Side-chain replacements in an antibody Fv against a DUF4911 domain-containing protein

The target is a DUF4911 domain-containing protein from Thermotogales.

Target sequence: MEYDIYVKMAREDVHTLGYIVEAEDNLVNIRKYENGLLRILTTEGLKDEVLDFLNELKNFIPLEVVDVRVNNGDI

Starting Fv, numbered sequentially along each chain: VH: QVQLVESGGNVVQPGRSLRLSCTASGFKVENKILHWVRQAPDKGLEWVAIIIGENSHVFYADSVKGRFTISRDNSKDTLYLQMNSLRAEDTAVYYCAKRQSLRYFGFYLSVWGQGTTVTVSS VL: DIQMTQSPSTLSASVGDRVTITCRASQSVEDYLAWYQQKPGKAPKLLIYKASNPESGVPSRFSGSGSGTEFTLTISGLQPDDFATYYCQQSFNGFTFGQGTKVEIK

Modelled complex:
Amino acid sequence: MEYDIYVKMAREDVHTLGYIVEAEDNLVNIRKYENGLLRILTTEGLKDEVLDFLNELKNFIPLEVVDVRVNNGDI
Amino acid sequence: QVQLVESGGNVVQPGRSLRLSCTASGFKVENKILHWVRQAPDKGLEWVAIIIGENSHVFYADSVKGRFTISRDNSKDTLYLQMNSLRAEDTAVYYCAKRQSLRYFGFYLSVWGQGTTVTVSS
Amino acid sequence: DIQMTQSPSTLSASVGDRVTITCRASQSVEDYLAWYQQKPGKAPKLLIYKASNPESGVPSRFSGSGSGTEFTLTISGLQPDDFATYYCQQSFNGFTFGQGTKVEIK
């Protein structure tokens, strides 16, 4: 089961997050960014760890997790 | 096999500058979240600086802001701490550190160097 | 800034003892708390992350508990290798260490 995490953040910071995720062996997938919202795809097994990481990362990169949804096959 | 090794610690007078190096082996420093942490002889651990991301997002403890600069050279897999306008209270062992990657997200420090000693005295 | 206060500052114990160290935060850090062990002349070593999760290779006699503002590190059956200074550290808001607890041989 996969989850979508929706994160409010500036476009310039999305690239920074993307590079951090790549450096951490791509444990999450950065998907679509529209209208200030980034969609991150993760697995059920990693969902809570990704949320913890984002919650700590917001001390350094302006971001806000605004929604967490079960992914129903969206790419 | 992941290692961090600090160097460049020295005895210097107040007001002088010093650059510390931290050389990584077993991983690439590019876009890794890396820290400097220091420890004064009579005090506990104090976080000093962090570098995150490609854009060189950098943050400092208030005690060093404006005087210290964290940076990295990806081609040498080396993290730096440029310390300007040194004060007696900057006397400490300086460690570079990073989080363990992969299984556990978070800002805990699982990889530490051995430390390099900076003494600021007249 | 969130301040982290450890107690006791120094603790004398014997091999085999159960040792308890506490760490209090000036405001809730949820469970974003780590424990480190440091021996003289050495770098700190991560023991516990996320309040209660042992790092790989940490002996089972080390355990962490707590959330919010009060946390405990327990060493059940103290060994000679455990005489060291222990630090807590929060990462909920910024990066703050406690002042340390030195565990000494009685």

All structures and binding effects described here come from computation, not from measurement.

If we introduce heavy-chain Y104F, F105Y and G106I together with light-chain F92N, the prediction is tighter binding. In CDR-H3, Tyr104 only grazes target Glu49, whereas Phe104 settles against Leu27, Val28, Glu49, Val50 and Phe53 and forms a backbone hydrogen bond to Glu49. It takes over the largely hydrophobic patch from position 105, where the new tyrosine lies against target Glu49 and Asp52. Ile106 reaches target Phe53, Glu56, Leu57 and Phe60, a surface that glycine can hardly cover, and heavy-chain Arg103 gains a salt bridge to Glu49. In CDR-L3, Asn92 exchanges a backbone hydrogen bond to target Asn59 for a hydrogen bond to Asn55. Fuller burial of nonpolar surface is a plausible cause, though no single replacement can be credited. All four are kept in the working design.

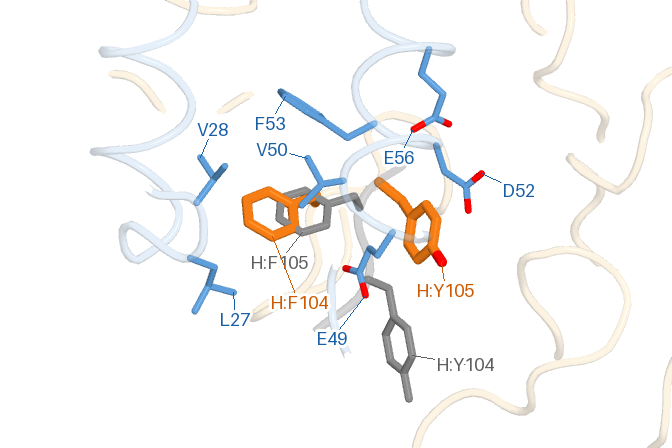
Heavy-chain Y104F and F105Y near target Leu27, Val28, Glu49, Asp52 and Phe53, with old side chains in gray, new ones in orange and target residues in blue. These views use one predicted model apiece and draw its polar contacts as dashes; the text counts only contacts that most of the models share.

Computationally, the binder carrying heavy-chain R99F binds less well than the working design. Arg99, in CDR-H3, forms a salt bridge with target Glu24. Phenylalanine still touches that glutamate but cannot balance its charge, which probably explains the loss. Heavy-chain Phe104 also loses its backbone bond to target Glu49 and its contact with Val50. Arg99 stays.

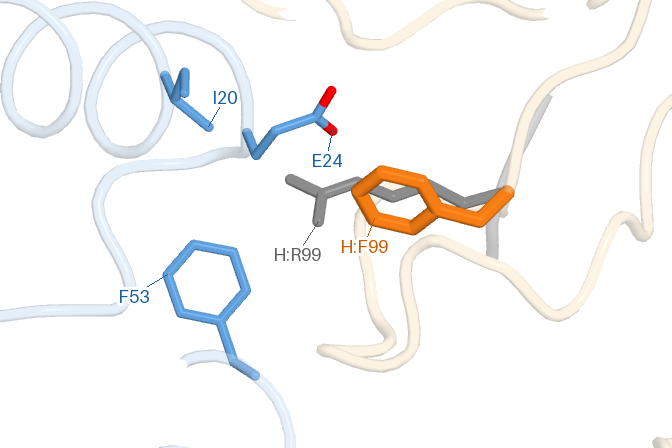
Heavy-chain R99F with target Ile20, Glu24 and Phe53.

The design with heavy-chain F59I, L102Q and I106V and light-chain Y32N, modelled with the target, appears to be a far weaker binder. It yields no reliable bound arrangement, so only the old contacts can be described. Phe59 in CDR-H2 rests on target Phe60, Ile106 covers the surface from Phe53 to Phe60, and Tyr32 in CDR-L1 hydrogen-bonds to Asp52 and Asn55, while Leu102 makes only glancing contact. Shrinking several contacting side chains at once may remove too much support, and none of the replacements is retained.

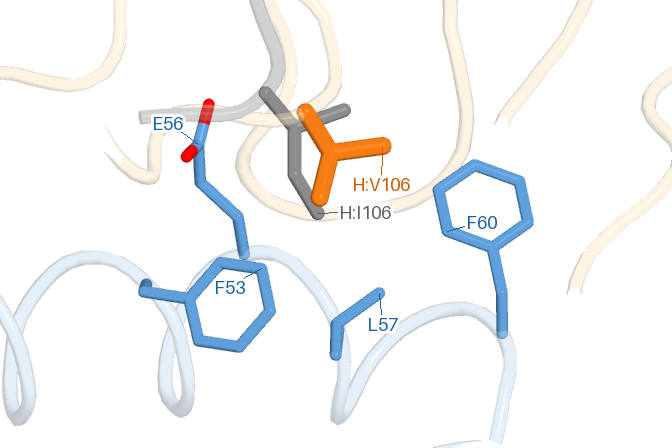
Heavy-chain I106V with target Phe53, Glu56, Leu57 and Phe60.

The binder is next altered by heavy-chain I50T, R103K and I106V and light-chain S91E. Its predicted grip on the target loosens. Thr50 preserves the contact with target Phe60, but Lys103 lies against Leu27 and gives up the salt bridge to Glu49, and Val106 has no lasting contact where isoleucine had a broad one. Light-chain Ser91 hydrogen-bonds to target Glu56, whereas Glu91 puts a negative charge beside that acid. Repulsion and lost contacts could each contribute, and the working design is unchanged.

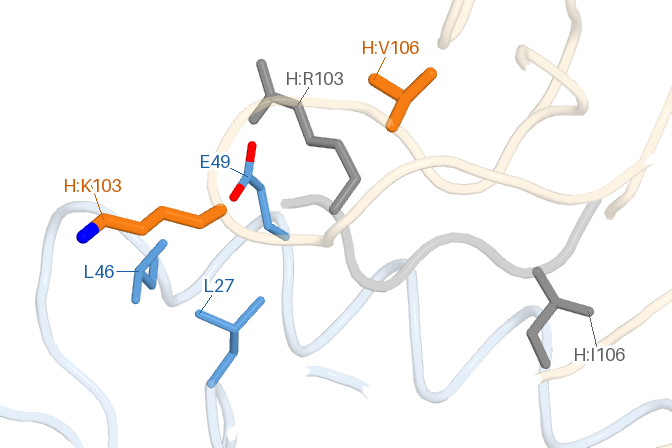
Heavy-chain I106V and R103K, with the old binder laid onto the new pose and target Leu27, Leu46 and Glu49 drawn.

With heavy-chain H57V, Y105F and F107L, we expect tighter binding. In CDR-H2, His57 hydrogen-bonds to target Thr16, while Val57 instead meets Tyr19 and Ile20, which suit a nonpolar side chain. Nearby, heavy-chain Asn55 gains contact with target Tyr19 and a hydrogen bond to Glu22, and framework Trp47 reaches Phe60. Leu107 reproduces the contacts of phenylalanine with target Glu56 and Phe60, including the backbone bond to Glu56. Phe105 keeps target Asp52 but loses Glu49. The rearranged CDR-H2 contacts may account for the gain, although the replacements are not separated here. All three enter the working design.

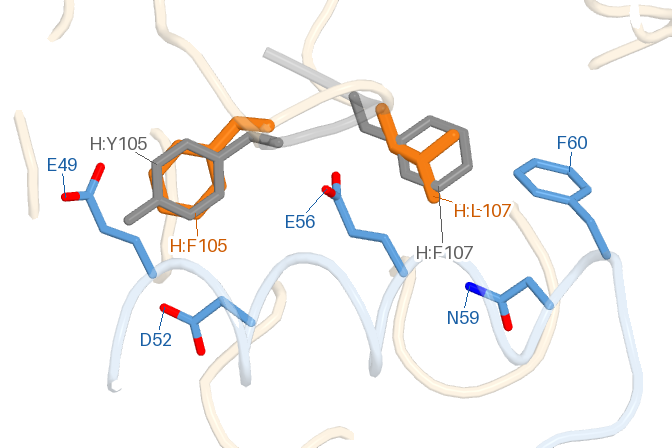
Heavy-chain F107L and Y105F with target Glu49, Asp52, Glu56, Asn59 and Phe60.

In the computation, heavy-chain G53T combined with light-chain Y32S and N92S compares very unfavorably with the working design. Tyr32 hydrogen-bonds to target Asp52 and lies against Asn55, to which Asn92 is also bonded. The serines seem too short to maintain these interactions, and only brush target Asn55 and Asn59. In CDR-H2, Gly53 scarcely meets target Ala23, while Thr53 contacts Tyr19 and Ile20, but heavy-chain Val57 loses Tyr19 and heavy-chain Asn55 loses its bond to Glu22. Either chain could be responsible, and the design is set aside.

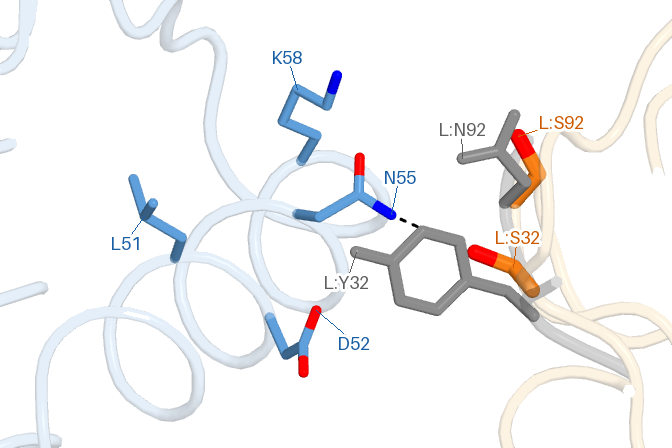
Light-chain Y32S and N92S with target Leu51, Asp52, Asn55 and Lys58.

Modelled with heavy-chain F59M and Y108R and light-chain Y32F and G94Y, the Fv is seemingly a much weaker binder. No dependable complex emerges. In the working design, Phe59 contacts target Ile20, Phe60 and Ile61, Tyr32 bonds to Asp52, Gly94 bonds through its backbone to Asn59, and Tyr108 only skims Glu56. Phe32 lacks the hydroxyl for its bond, and a tyrosine at 94 may crowd a close backbone approach, but these remain conjectures. Nothing is carried forward.

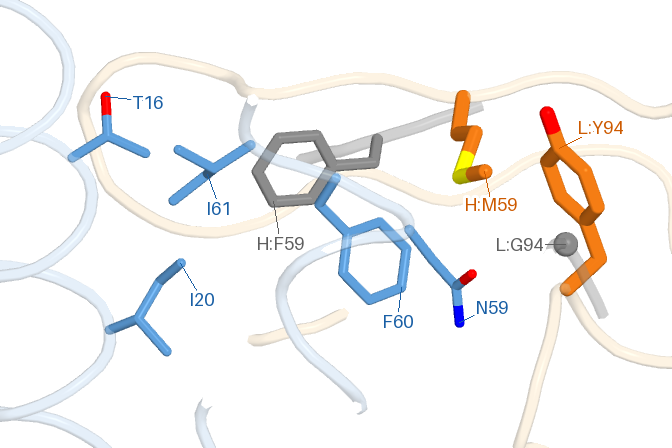
Heavy-chain F59M and light-chain G94Y with target Thr16, Ile20, Asn59, Phe60 and Ile61.

The heavy chain is then altered by I33L, R103T, F104T and F105L. The modelled grip is greatly loosened, and the binder shifts on the target. Thr103 loses the salt bridge to target Glu49. Thr104 only grazes that residue, abandoning the patch around Leu27, Val28 and Phe53 and a backbone bond to Glu24. Leu105 moves from target Asp52 to Leu27, Glu49 and Val50, and Leu33 in CDR-H1 picks up Ile20. These new contacts apparently cannot make up for the lost ring and charge, so the working design stands.

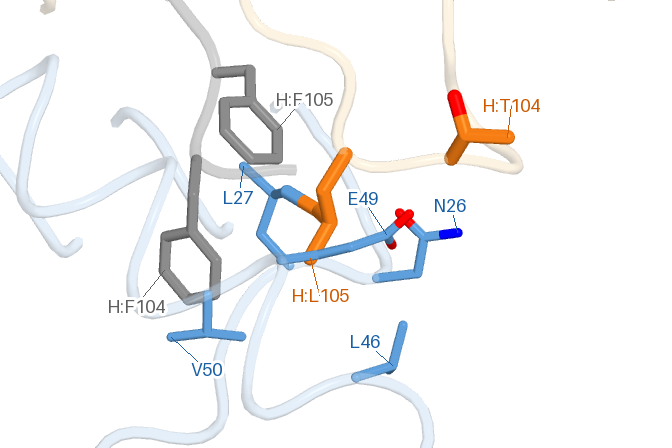
Heavy-chain F104T and F105L, with the old binder laid onto the new pose and target Leu27, Leu46, Glu49 and Val50 drawn.

If we introduce heavy-chain G53D and F59M with light-chain S91N and N92V, predicted binding is far looser. The binder again changes position. Met59 retains target Phe60 but not Ile20 or Ile61, and Asp53 comes against Tyr19 as heavy-chain Asn55 loses Tyr19 and Glu22. On the light chain, Asn91 keeps the backbone bond to target Asn59, whereas nonpolar Val92 loses the hydrogen bond to Asn55. The damage may be shared among these sites, and the replacements are dropped.

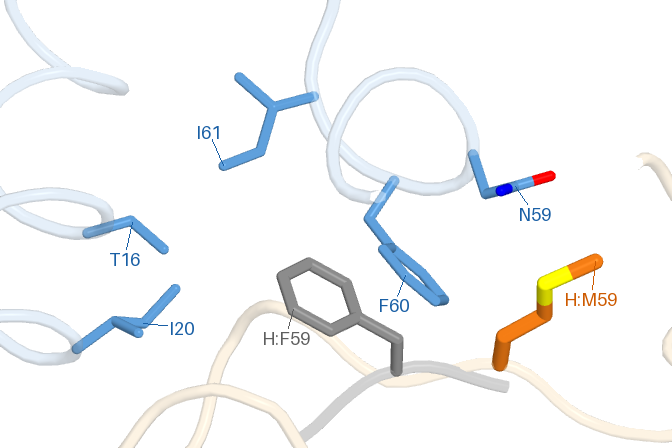
Heavy-chain F59M with target Thr16, Ile20, Asn59, Phe60 and Ile61.

Computationally, the binder carrying heavy-chain G53Q alone binds unfavorably compared with the working design. Glutamine reaches target Tyr19, where glycine makes almost no contact with the target. However, heavy-chain Asn55 loses its bond to target Glu22, and Val57 trades Ile20 for Thr16. That Glu22 bond also disappears in the designs with Thr53 and Asp53, suggesting that a side chain here disturbs the seating of CDR-H2. Gly53 is retained.

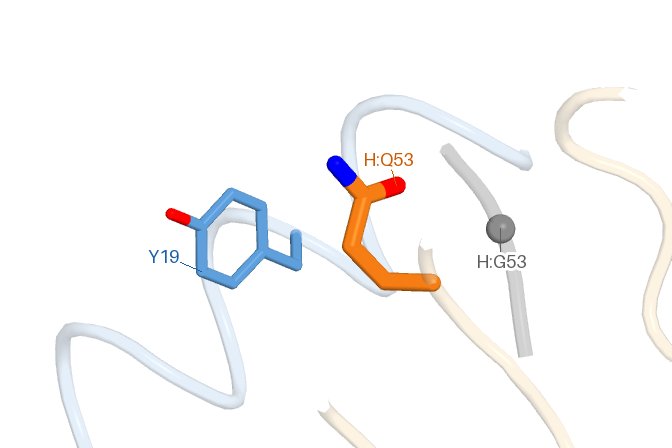
Heavy-chain G53Q beside target Tyr19, with the old binder laid onto the new pose.

The heavy-chain L102G variant, modelled in complex with the target, looks to be a far weaker binder. Leu102 has no persistent target contact, and glycine only brushes Glu24 and Leu27, so the direct contacts do not explain the result. Further away, heavy-chain Asn55 and Val57 both lose target Tyr19. Leucine may help hold CDR-H3 in shape, which a flexible glycine would do poorly. It remains in the working design.

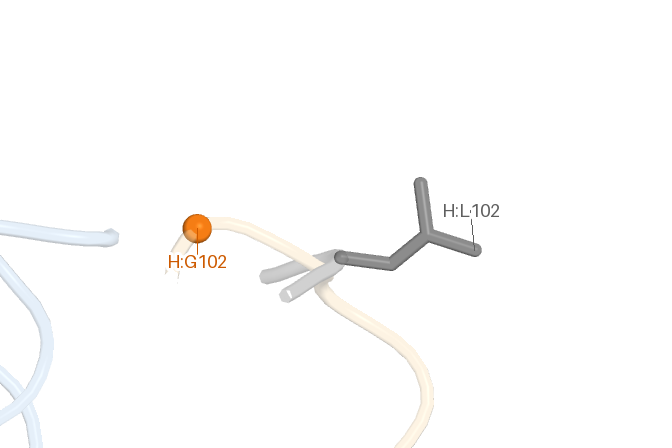
Heavy-chain L102G, with the old binder laid onto the new pose and no target residue near enough to draw.

The binder is altered by heavy-chain F105I, and its computed grip slackens sharply. Phe105 lies against target Asp52, whereas isoleucine makes only slight contact with Asp52 and Glu56. Heavy-chain Arg103 also loses its salt bridge to target Glu49, and Phe104 loses its hold on Glu24. A shorter, β-branched side chain may both fall short of the target and unsettle its neighbours in the loop. The replacement is not kept.

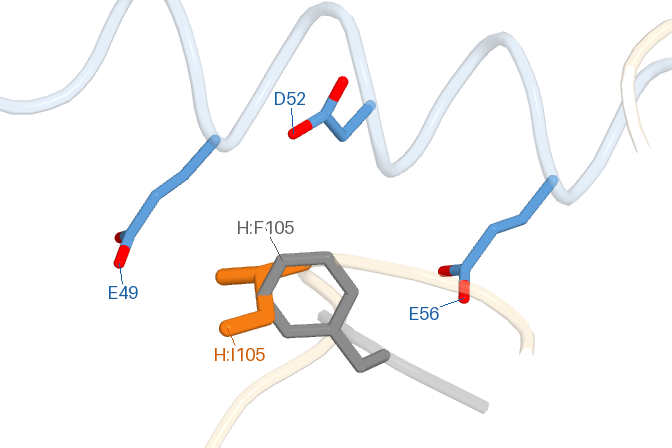
Heavy-chain F105I with target Glu49, Asp52 and Glu56.

If we introduce heavy-chain F59Y, the model predicts much looser binding. Tyrosine keeps target Phe60 but loses Ile20 and Ile61, and the binder shifts, separating heavy-chain Trp47 from Phe60 and heavy-chain Asn55 from Tyr19 and Glu22. Since the only addition is a hydroxyl, this hydrophobic site probably has neither room nor a partner for it. Phe59 stays.

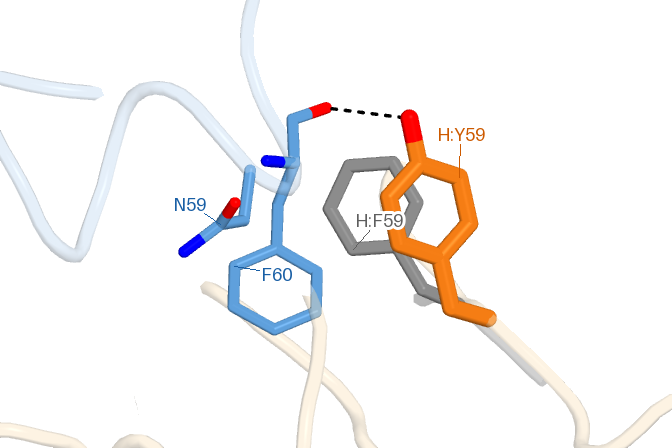
Heavy-chain F59Y with target Asn59 and Phe60, the old binder laid onto the new pose.

By computation, the binder carrying heavy-chain F59L compares very poorly with the working design. Leucine, like methionine and tyrosine, holds only target Phe60, and heavy-chain Trp47 and Asn55 lose the same contacts as with tyrosine. Hydrophobicity alone therefore seems insufficient: the site appears to need the reach and flat shape of an unsubstituted ring. Phe59 is again retained.

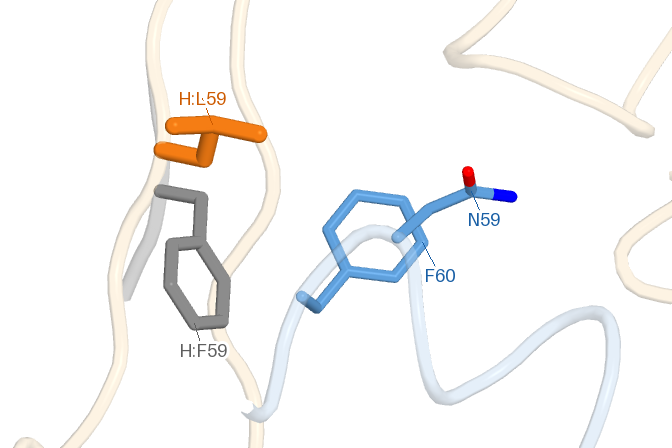
Heavy-chain F59L with target Asn59 and Phe60, the old binder laid onto the new pose.

The heavy-chain F105Y variant, modelled on the target, is seemingly a stronger binder. The ring still lies against target Asp52 and now adds a hydrogen bond to it, with no other contact changing. Here a hydroxyl has a carboxylate to pair with, which is the likely source of the gain. This also suggests that the earlier design containing Y105F improved through its other replacements. Tyr105 returns to the working design.

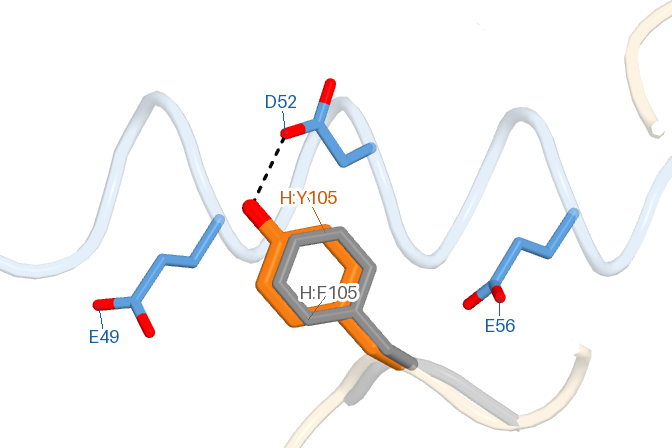
Heavy-chain F105Y with target Glu49, Asp52 and Glu56.

The heavy chain is altered by G53W, V57L, Y105D and I106N. Its predicted grip is severely weakened, and no credible bound structure is obtained. The old contacts suggest several possible causes. Asp105 puts an acid where tyrosine bonds to target Asp52, Asn106 puts a polar group where isoleucine meets Phe53, and Trp53 adds great bulk in place of glycine. Leu57 also changes the shape facing target Tyr19 and Ile20. None is adopted.

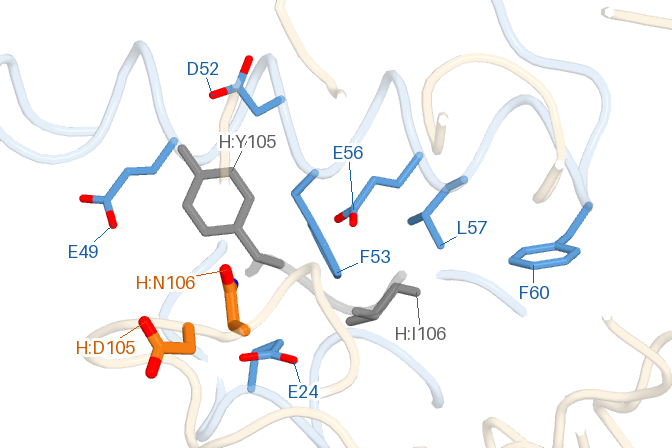
Heavy-chain I106N and Y105D, with the variant laid onto the earlier design's pose and target Glu49, Asp52, Phe53, Glu56 and Phe60 among the residues drawn.

If we introduce heavy-chain N55R, we expect tighter binding. Asn55 touches target Tyr19 and hydrogen-bonds to Glu22, while arginine lies against both without that bond. Its longer side chain and positive charge plausibly suit an aromatic ring beside an acid, although no salt bridge is seen. Arg55 joins the working design.

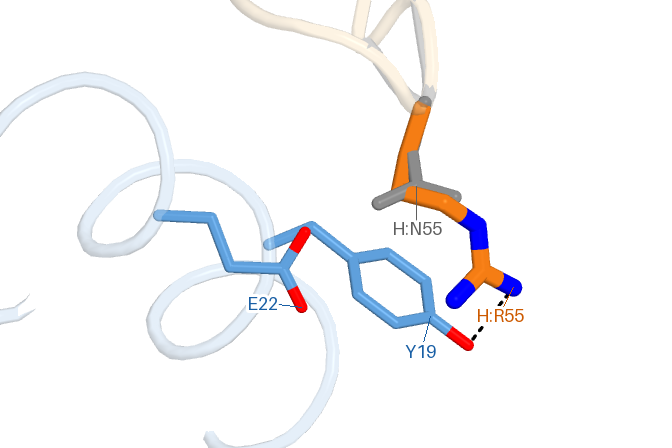
Heavy-chain N55R with target Tyr19 and Glu22.

This design is the best of the series, with a confidently modelled interface and far better predicted binding than the start. It carries heavy-chain N55R, H57V, Y104F, F105Y, G106I and F107L and light-chain F92N.

Final sequence: VH: QVQLVESGGNVVQPGRSLRLSCTASGFKVENKILHWVRQAPDKGLEWVAIIIGERSVVFYADSVKGRFTISRDNSKDTLYLQMNSLRAEDTAVYYCAKRQSLRFYILYLSVWGQGTTVTVSS VL: DIQMTQSPSTLSASVGDRVTITCRASQSVEDYLAWYQQKPGKAPKLLIYKASNPESGVPSRFSGSGSGTEFTLTISGLQPDDFATYYCQQSNNGFTFGQGTKVEIK

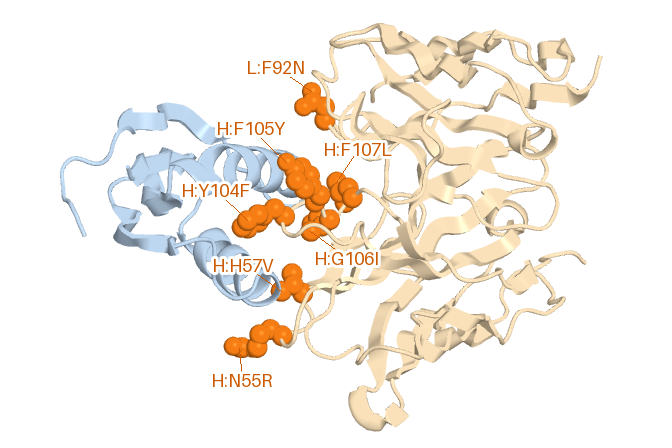
The final complex, with the target in pale blue, the binder in pale orange and side chains that differ from the start as orange spheres.

The predictions favor a binder that covers the target's hydrophobic patches closely and meets the surrounding acids with complementary groups. On the heavy chain, Phe59 spans target Ile20, Phe60 and Ile61, and Phe104 covers Leu27, Val28, Val50 and Phe53. Val57 sits against target Tyr19 and Ile20, while Ile106 and Leu107 lie along Glu56 and bond to it through their backbones, though these residues and Phe104 were adopted only in combinations. Single replacements support heavy-chain arginine at 99 and 55, facing target Glu24 and Glu22, and tyrosine at 105, facing Asp52. The light chain supplies a polar edge, with Tyr32 and Lys50 at target Asp52, Asn92 at Asn55, and the backbones of Ser91 and Gly94 at Asn59.

The predictions disfavor exchanging heavy-chain Phe59 for tyrosine or leucine, removing the charge at 99 or the ring at 105, and replacing Gly53 or Leu102, even though these last two hardly contact the target. On the weaker evidence of combined replacements, they also argue against shortening light-chain Tyr32 or heavy-chain Phe104 and Ile106, and against placing acids near target Asp52 or Glu56.